The surface this antibody Fv covers on its target, a bacterial NIPSNAP domain-containing protein, spans strands and neighboring helices and mixes aromatic, aliphatic and charged side chains. Every structure and binding effect described here is a prediction from computation, with nothing measured.

Target sequence: MDWGLHERKEGAMIVELRTYRLKAGCCEAFLEAFRAKSMPAHAEIGMKIAGPWVSLEEPDTFFFMRGFPDMESREPMKAKFYEGELWKRELEAQLMPMIVSYEVVLVEMREDGVKWT

Starting design: VH: DVQLQESGPSLVKPSQTLSLTCSVTGDSSRRYIISWIRKFPGNRLEYMGYVFDEDVKKYNPSLKSRISITRDTSKNQYYLDLNSVTTEDTATYYCANNFLDYWGQGTLVTVSA VL: DIVLTQSPATLSVTPGNSVSLSCRASQSIDNGLHWYQQKSHESPRLLIKAASTRASGIPSRFSGSGSGTDFTLSINSVETEDFGMYFCQQYYKVLVTFGGGTKLEIK

Computed backbone of the complex, before any changes:
Amino acid sequence: MDWGLHERKEGAMIVELRTYRLKAGCCEAFLEAFRAKSMPAHAEIGMKIAGPWVSLEEPDTFFFMRGFPDMESREPMKAKFYEGELWKRELEAQLMPMIVSYEVVLVEMREDGVKWT
Amino acid sequence: DVQLQESGPSLVKPSQTLSLTCSVTGDSSRRYIISWIRKFPGNRLEYMGYVFDEDVKKYNPSLKSRISITRDTSKNQYYLDLNSVTTEDTATYYCANNFLDYWGQGTLVTVSA
Amino acid sequence: DIVLTQSPATLSVTPGNSVSLSCRASQSIDNGLHWYQQKSHESPRLLIKAASTRASGIPSRFSGSGSGTDFTLSINSVETEDFGMYFCQQYYKVLVTFGGGTKLEIK
């Protein structure tokens, strides 16, 4: 009997586990903009961020988590950021040329399972 | 290195939708940022757009009402749909990586009645 | 909307001679310009990135110069395999645009 799963849905959230692989030499510049601009803009919209964490094994590679209250909010919240003026006027031109590839793993987890920023 | 291959019909009738696939050889766990570019019969190149994270789409304004670029999450494939084509859409269509330094071989699409 | 104007449209040259191809931007793009070669029935090949940096595997006879609005691709001692189309491309703005091309052909 798995009755506990129903009660944990109240504290559950949807999280993207993201890996970005960047052009050689770009990690410091990317993360400077990411911390200074991307993360505050995500927080203002209500998206939670954990990380970023730089890979110890792969050059110019970092990881982060992006959290949402539920699946229904995920696309509208992402749209709010990517259709926003910060992305359009500054971040798209600055960040997109640095990204070689990325990974996204979508999971459900407890909100208190991670220290969010 | 990424290996790219375009595929789709070589002939499309006016007013129909042109649908092309870019197959990306590589680790299926990785997502790539794939751009579409076309070359007209006069050697003019036109950047068409890209998709990132399914939610970030950048389309050439000249095409924005007719174009859709998407990715298959279960396959390493990227799609171009161009609606309501005319003979002026006859071109060789390429997919390329984000930096435009690695291109597929291209596929010629003729729009003719 | 950044327009790139390439000149000349066609350039005829005898192998062994040197040539310069021009690309002019409608506004300053700093060094945000690439050069491509496209031979008949082939895909574009990146030659020069960031106005002046030769891409990997590109022969040293190719060089790029310029910044702002005026850019030049130089080919020292043209070889027979160099004939084809040459395009400049700006990436200063996210919406990439290309020049109209210069056709390099045998004289």

Numbering is sequential along each chain. Binder residues are marked VH or VL, and all others belong to the target. At the start, CDR-H1 lies along the target strand from Ser101 to Val104. CDR-H2 reaches helical Lys78, Tyr82, Trp87, Glu92 and Met96, and CDR-H3 sits near Lys23 and Ile99.

## Candidate 1: VH Tyr32 and Phe52

In silico, VH Tyr32 to Asn with VH Phe52 to Leu should lower affinity sharply. The original rings rest on Ser101 and on a cluster of Tyr82, Met96, Ile99 and Tyr102, respectively. The variant cannot be placed reliably, so lost aromatic packing is only a plausible cause, and neither mutation can be singled out.

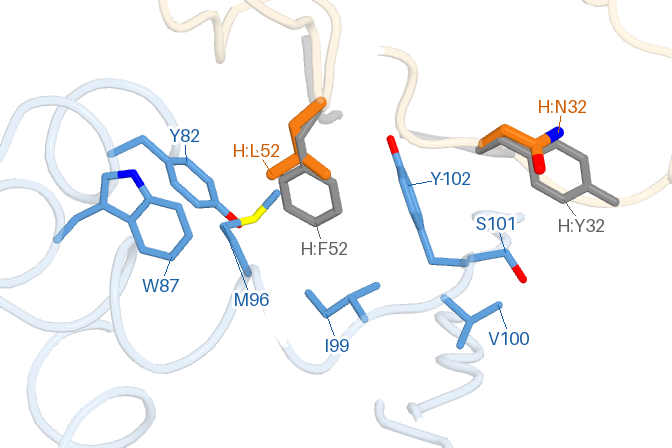
VH Tyr32 to Asn and VH Phe52 to Leu near Tyr82, Met96, Ser101 and Tyr102, with old side chains gray, new ones orange and target residues blue. In every panel, a dashed line is a polar contact in that particular model; the discussion ignores those that don't recur across predictions.

## Candidate 2: VH Arg31 and Val56

VH Arg31 to Gln and VH Val56 to Asn together yield a much looser predicted binder. VH Gln31 keeps the backbone hydrogen bond to Tyr102 and adds another bond to that residue, but loses Val104. VH Asn56 puts an amide against Tyr82 and Trp87, rings that may prefer the nonpolar valine.

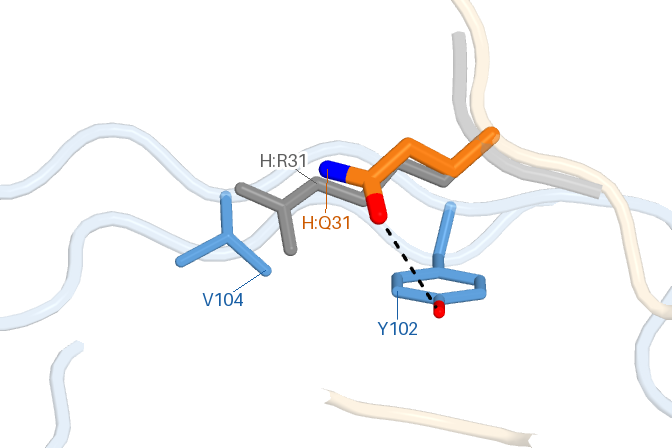
VH Arg31 to Gln beside Tyr102 and Val104.

## Candidate 3: VL Tyr92

The modeled complex suggests that VL Tyr92 to Asn leaves binding about the same. Neither side chain at this CDR-L3 position makes lasting contact with the target, which probably explains the tolerance. The tyrosine stays.

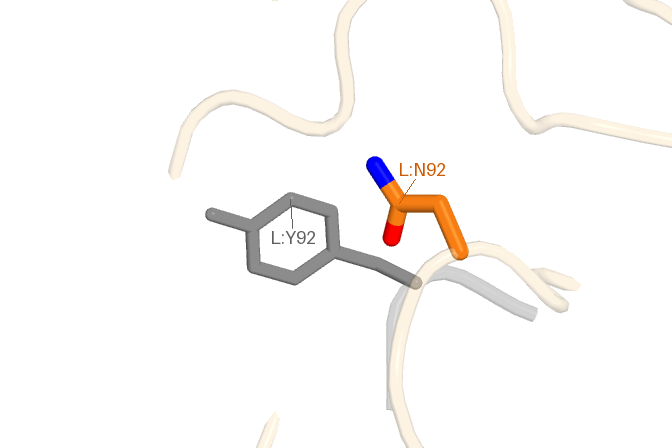
VL Tyr92 to Asn, with no target residue near enough to draw.

## Candidate 4: VH Arg31 and Tyr50

With VH Arg31 to Trp and VH Tyr50 to Phe, the binder likely ranks far below the starting design. Tryptophan preserves the contacts with Tyr102 and Val104, though without a positive charge. Phenylalanine still meets Met96 but lacks the hydroxyl that bonds to Glu92. Either loss could be responsible.

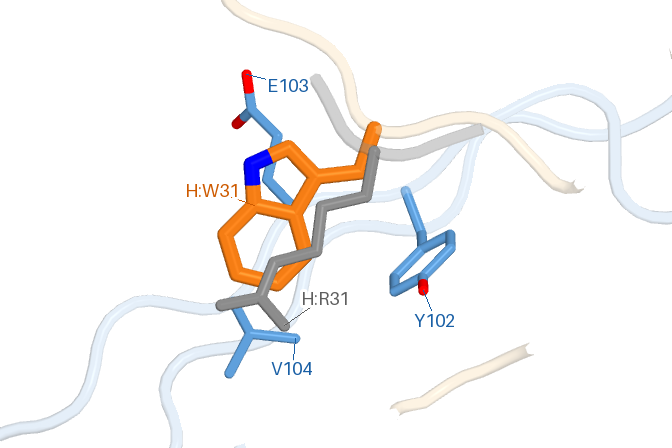
VH Arg31 to Trp beside Tyr102, Glu103 and Val104.

## Candidate 5: VH Arg31

Our calculations indicate that VH Arg31 to Lys is roughly neutral toward complex formation. Lysine retains the backbone bond and packing with Tyr102 while letting go of Val104, so that contact appears dispensable. A long, positive side chain may be enough here. Arginine is retained.

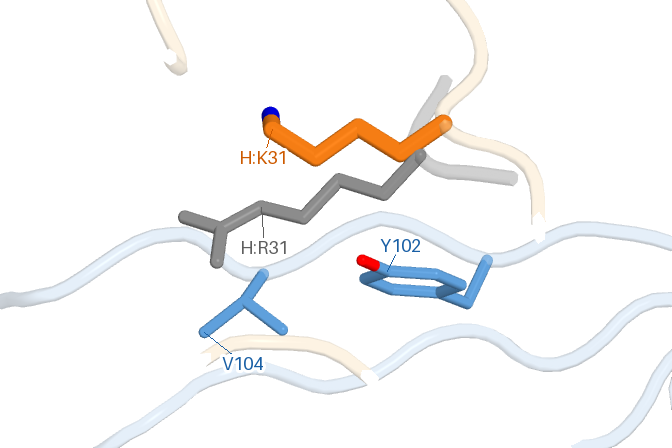
VH Arg31 to Lys next to Tyr102 and Val104.

## Candidate 6: VH Tyr32

For the VH Tyr32 to Ile variant, predicted affinity stays about level. Where tyrosine lies against Ser101, isoleucine only grazes Val100, Ser101 and Tyr102. VH Ile33 and VH Asp53 gain packing on Tyr102, perhaps offsetting contacts lost elsewhere. The mutation is not adopted.

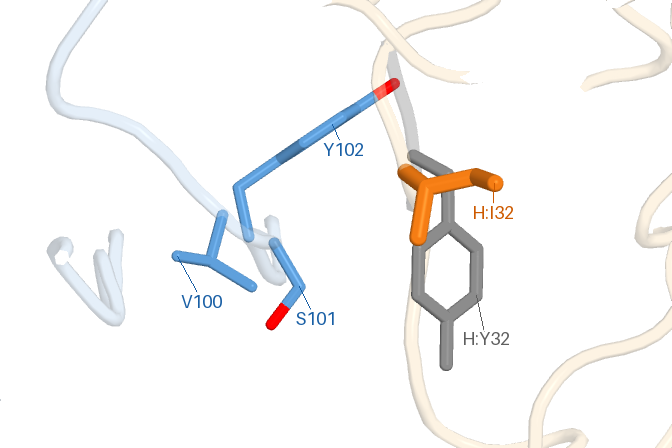
VH Tyr32 to Ile alongside Val100, Ser101 and Tyr102.

## Candidate 7: VH Ile33 and Asp55

In silico, VH Ile33 to Val with VH Asp55 to Ser should leave affinity largely unaltered. The shorter valine holds Met96 but loses Ile99. Serine gives up a salt bridge to Lys78, yet replaces a like-charge approach to Glu75 with a hydrogen bond. Gains and losses may cancel, and the starting design stands.

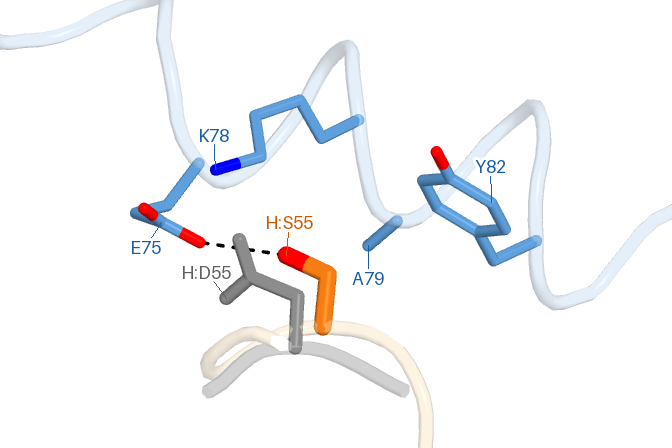
VH Asp55 to Ser near Glu75, Lys78 and Tyr82.

## Candidate 8: VH Tyr32 and Tyr50

VH Tyr32 to Asp and VH Tyr50 to Ile, applied to this binder, yield far weaker modeled binding. Aspartate merely brushes Val100 and Ser101. Isoleucine loses the bond to Glu92 and hardly reaches Met96. Both replacements seem too short to do the work of the tyrosines.

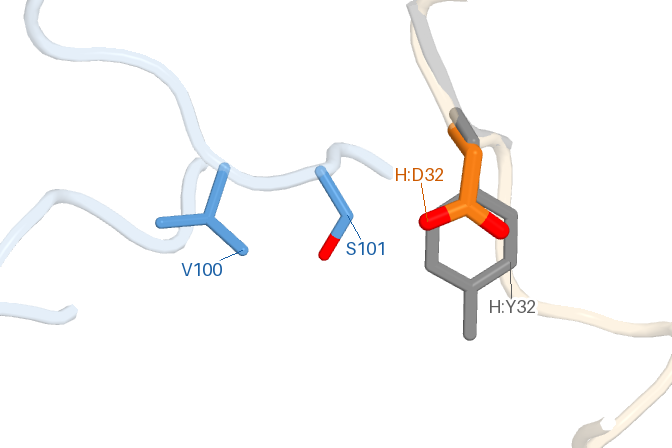
VH Tyr32 to Asp facing Val100 and Ser101.

## Candidate 9: VH Phe52

The modeled complex suggests that VH Phe52 to Tyr tightens binding. The ring keeps its contacts with Tyr82, Met96, Ile99 and Tyr102, and now also packs against Tyr20 and hydrogen-bonds to it. The added hydroxyl apparently finds a polar partner without sacrificing hydrophobic fit. This becomes the best design so far.

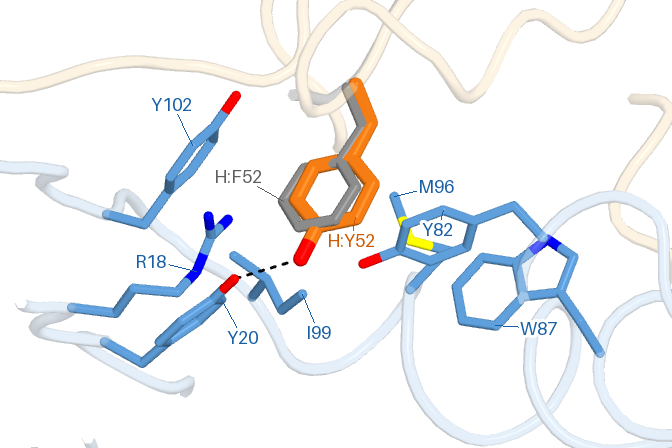
VH Phe52 to Tyr among Tyr20, Tyr82, Met96, Ile99 and Tyr102.

## Candidate 10: VH Tyr32

With VH Tyr32 to Ser, the binder likely ranks well below the best design so far. Serine loses the packing on Ser101 and only skims Tyr102. The mutation stands alone, so this position matters more than its modest contact suggests, perhaps because the ring also supports the shape of CDR-H1.

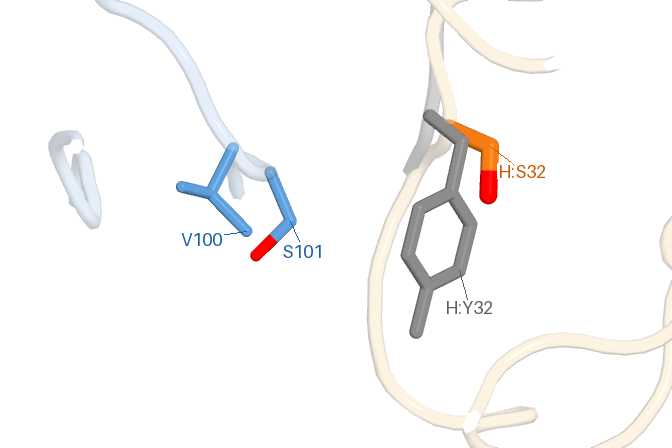
VH Tyr32 to Ser opposite Val100 and Ser101.

## Candidate 11: VH Ser29 and Lys58

Our calculations indicate that VH Ser29 to Gly with VH Lys58 to Ile disfavors complex formation. In this background, serine and glycine alike make only glancing contact with Tyr102 and Glu103. Isoleucine presses on Glu92, which lysine scarcely reaches, and VH Glu54 gains salt bridges to Arg74 and Lys78. Greater loop flexibility, or a nonpolar group against a carboxylate, may outweigh those gains.

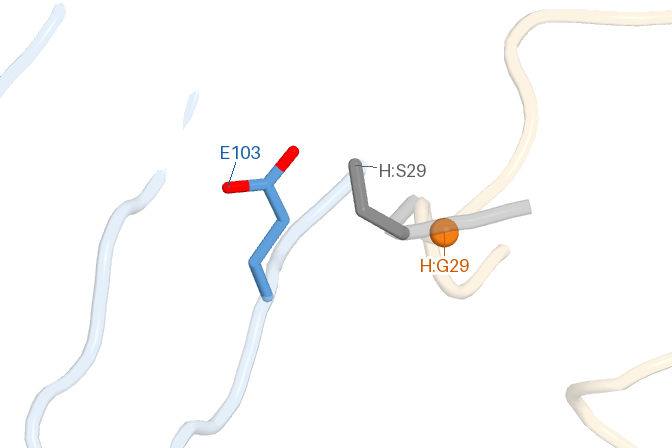
VH Ser29 to Gly near Glu103.

## Candidate 12: VH Ile33 and Glu54

For the variant with VH Ile33 to Val and VH Glu54 to His, computed affinity falls steeply. Valine still contacts Met96 and Ile99, and neither glutamate nor histidine steadily touches the target. VH Asp55 does lose its salt bridge to Lys78. Removing an acid near this basic patch may hurt, but the contacts do not account for so large a drop.

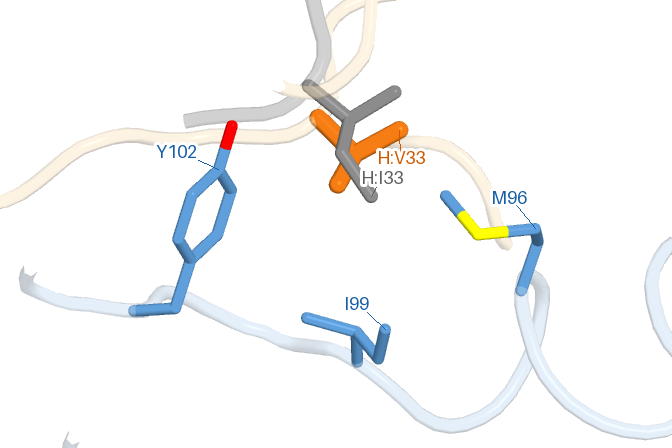
VH Ile33 to Val near Met96, Ile99 and Tyr102.

## Candidate 13: VH Asp55 and Lys58

In silico, VH Asp55 to Ser with VH Lys58 to Asn should raise affinity. Serine again trades the Lys78 salt bridge for a hydrogen bond to Glu75, presumably easing repulsion, and here it also rests on Tyr82. Asparagine, like lysine, hardly meets Glu92, while VH Tyr52 gains contact with Trp87. The credit cannot be divided, and both mutations are carried forward.

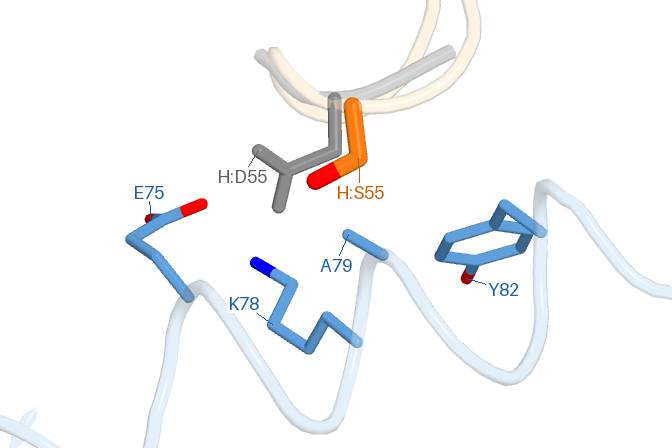
VH Asp55 to Ser beside Glu75, Lys78 and Tyr82.

## Candidate 14: VH Val56

VH Val56 to Asn yields a looser predicted binder than the best design so far. Asparagine stays against Tyr82 and Trp87 and adds hydrogen bonds to Trp87 and Glu92, with VH Asn58 also bonding to Glu92. These bonds may not repay the cost of stripping water from an amide between aromatic rings.

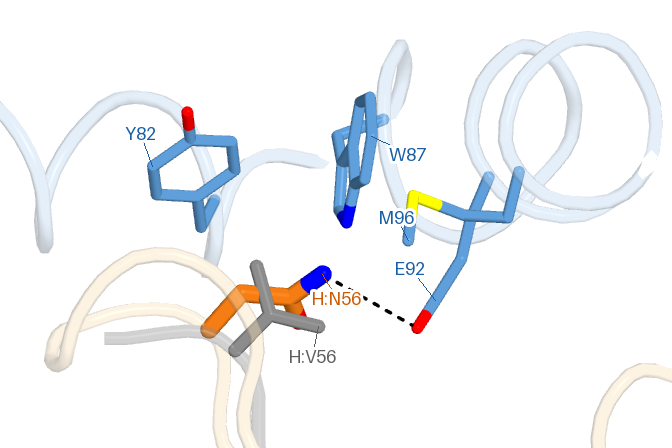
VH Val56 to Asn among Tyr82, Trp87, Glu92 and Met96.

## Candidate 15: VH Val56 and Asn98

The modeled complex suggests that VH Val56 to Tyr with VH Asn98 to Gly strengthens binding. Tyrosine covers Tyr82 and Trp87 and extends to a hydrogen bond with Glu92, offering a polar tip on a largely nonpolar body. In CDR-H3, glycine exchanges the asparagine's bonds to the Met96 and Ile99 backbone for a bond from its own backbone to Lys23. VH Glu54 gains a salt bridge to Arg74, while VH Tyr52 loses packing on Tyr20 and Ile99. Either mutation could drive the gain, and both join the best design so far.

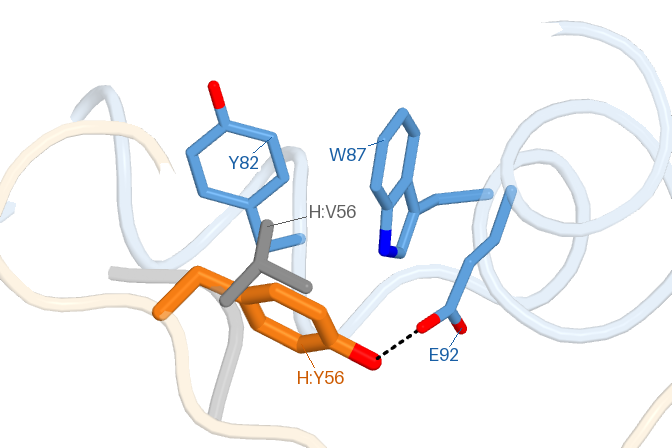
VH Val56 to Tyr against Tyr82, Trp87 and Glu92.

## Candidate 16: VH Tyr32

With VH Tyr32 to Ile, the binder likely ranks far below the best design so far. Isoleucine still packs on Ser101, but VH Gly98 loses its bond to Lys23 and VL Tyr91 leaves Ala93. The same mutation is neutral in the starting design, so the remodeled interface may depend more on the ring to position neighboring loops.

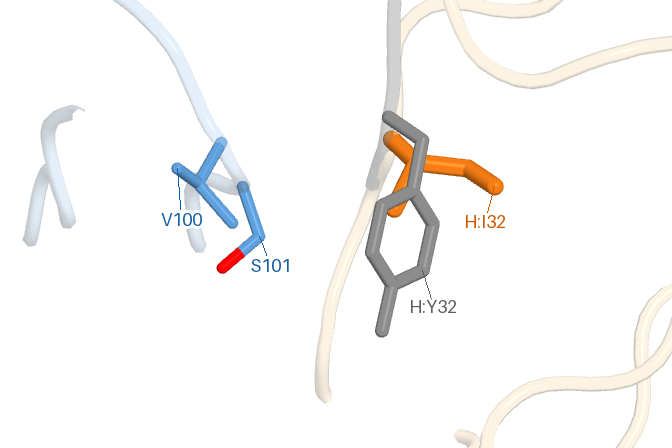
VH Tyr32 to Ile next to Val100 and Ser101.

## Candidate 17: VH Arg31 and Ile33

Our calculations indicate that VH Arg31 to Ala with VH Ile33 to Leu strongly disfavors complex formation. Alanine removes most of the side chain lying on Tyr102 and Val104, and leucine shifts the branching of the one on Met96 and Ile99. No dependable binding geometry emerges, leaving the cause uncertain.

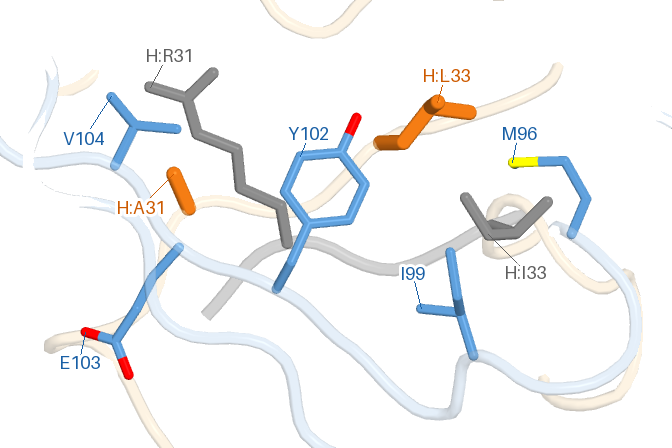
VH Arg31 to Ala and VH Ile33 to Leu near Met96, Ile99, Tyr102 and Val104.

## Candidate 18: VH Arg30 and Arg31

For the variant with VH Arg30 to Asn and VH Arg31 to Leu, predicted affinity drops sharply. VH Arg30 normally lies against Arg21, Ser101 and Glu103, despite sharing the charge of Arg21. The variant's placement is too uncertain to assign contacts, but losing both long, positive side chains near Glu103 may cost more than relieving that repulsion returns.

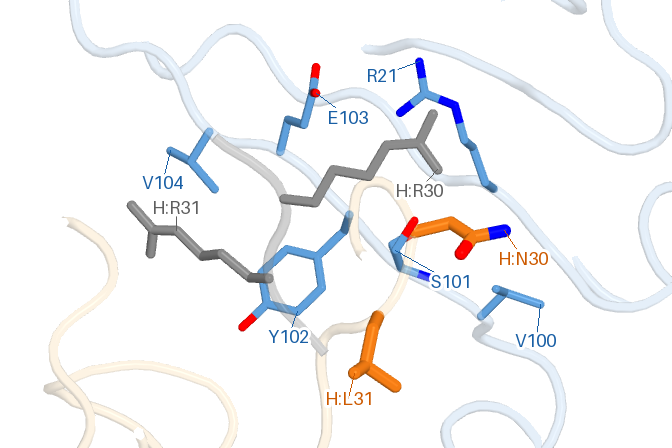
VH Arg30 to Asn and VH Arg31 to Leu, overlaid on the earlier design's pose, near Arg21, Ser101, Tyr102, Glu103 and Val104.

## What the predictions favor

The best design overall is candidate 15, with a confidently modeled interface and predicted binding far better than at the start. It carries five VH mutations: Phe52 to Tyr, Asp55 to Ser, Val56 to Tyr, Lys58 to Asn and Asn98 to Gly.

Final design: VH: DVQLQESGPSLVKPSQTLSLTCSVTGDSSRRYIISWIRKFPGNRLEYMGYVYDESYKNYNPSLKSRISITRDTSKNQYYLDLNSVTTEDTATYYCANGFLDYWGQGTLVTVSA VL: DIVLTQSPATLSVTPGNSVSLSCRASQSIDNGLHWYQQKSHESPRLLIKAASTRASGIPSRFSGSGSGTDFTLSINSVETEDFGMYFCQQYYKVLVTFGGGTKLEIK

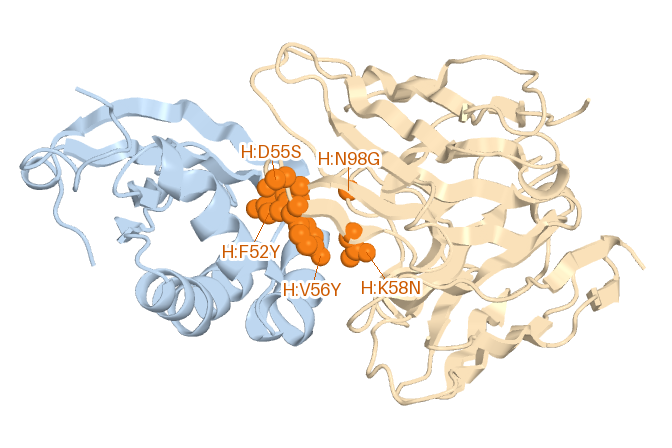
The whole final complex, with the target pale blue, the binder pale orange and side chains that differ from the start as orange spheres.

The predictions favor aromatic side chains with polar tips over the patch formed by Tyr82, Trp87 and Met96. VH Tyr52, bonding to Tyr20, is the only improvement isolated to a single mutation. VH Tyr50 and VH Tyr56 each combine packing with a bond to Glu92, and aliphatic VH Ile33 covers Met96 and Ile99.

Along the strand, they favor the backbone pairing with Tyr102, arginine at VH 30, a long positive residue at VH 31 and tyrosine at VH 32. Acidic VH Asp53 and VH Glu54 suit Arg18, Arg66, Arg74 and Lys78, although neither is tested alone. Neutral VH Ser55 beside Glu75, VH Asn58 beside Glu92 and VH Gly98 beside Lys23 each have support only as half of a pair.

The changes to avoid are a small polar residue at VH 32 and asparagine at VH 56. Every pair that removes the charge at VH 31 or the hydroxyl at VH 50 also fares much worse. On this surface, the predictions favor added hydrogen bonds that leave nonpolar packing in place, and a substitution tolerated in one background needs checking again in the next.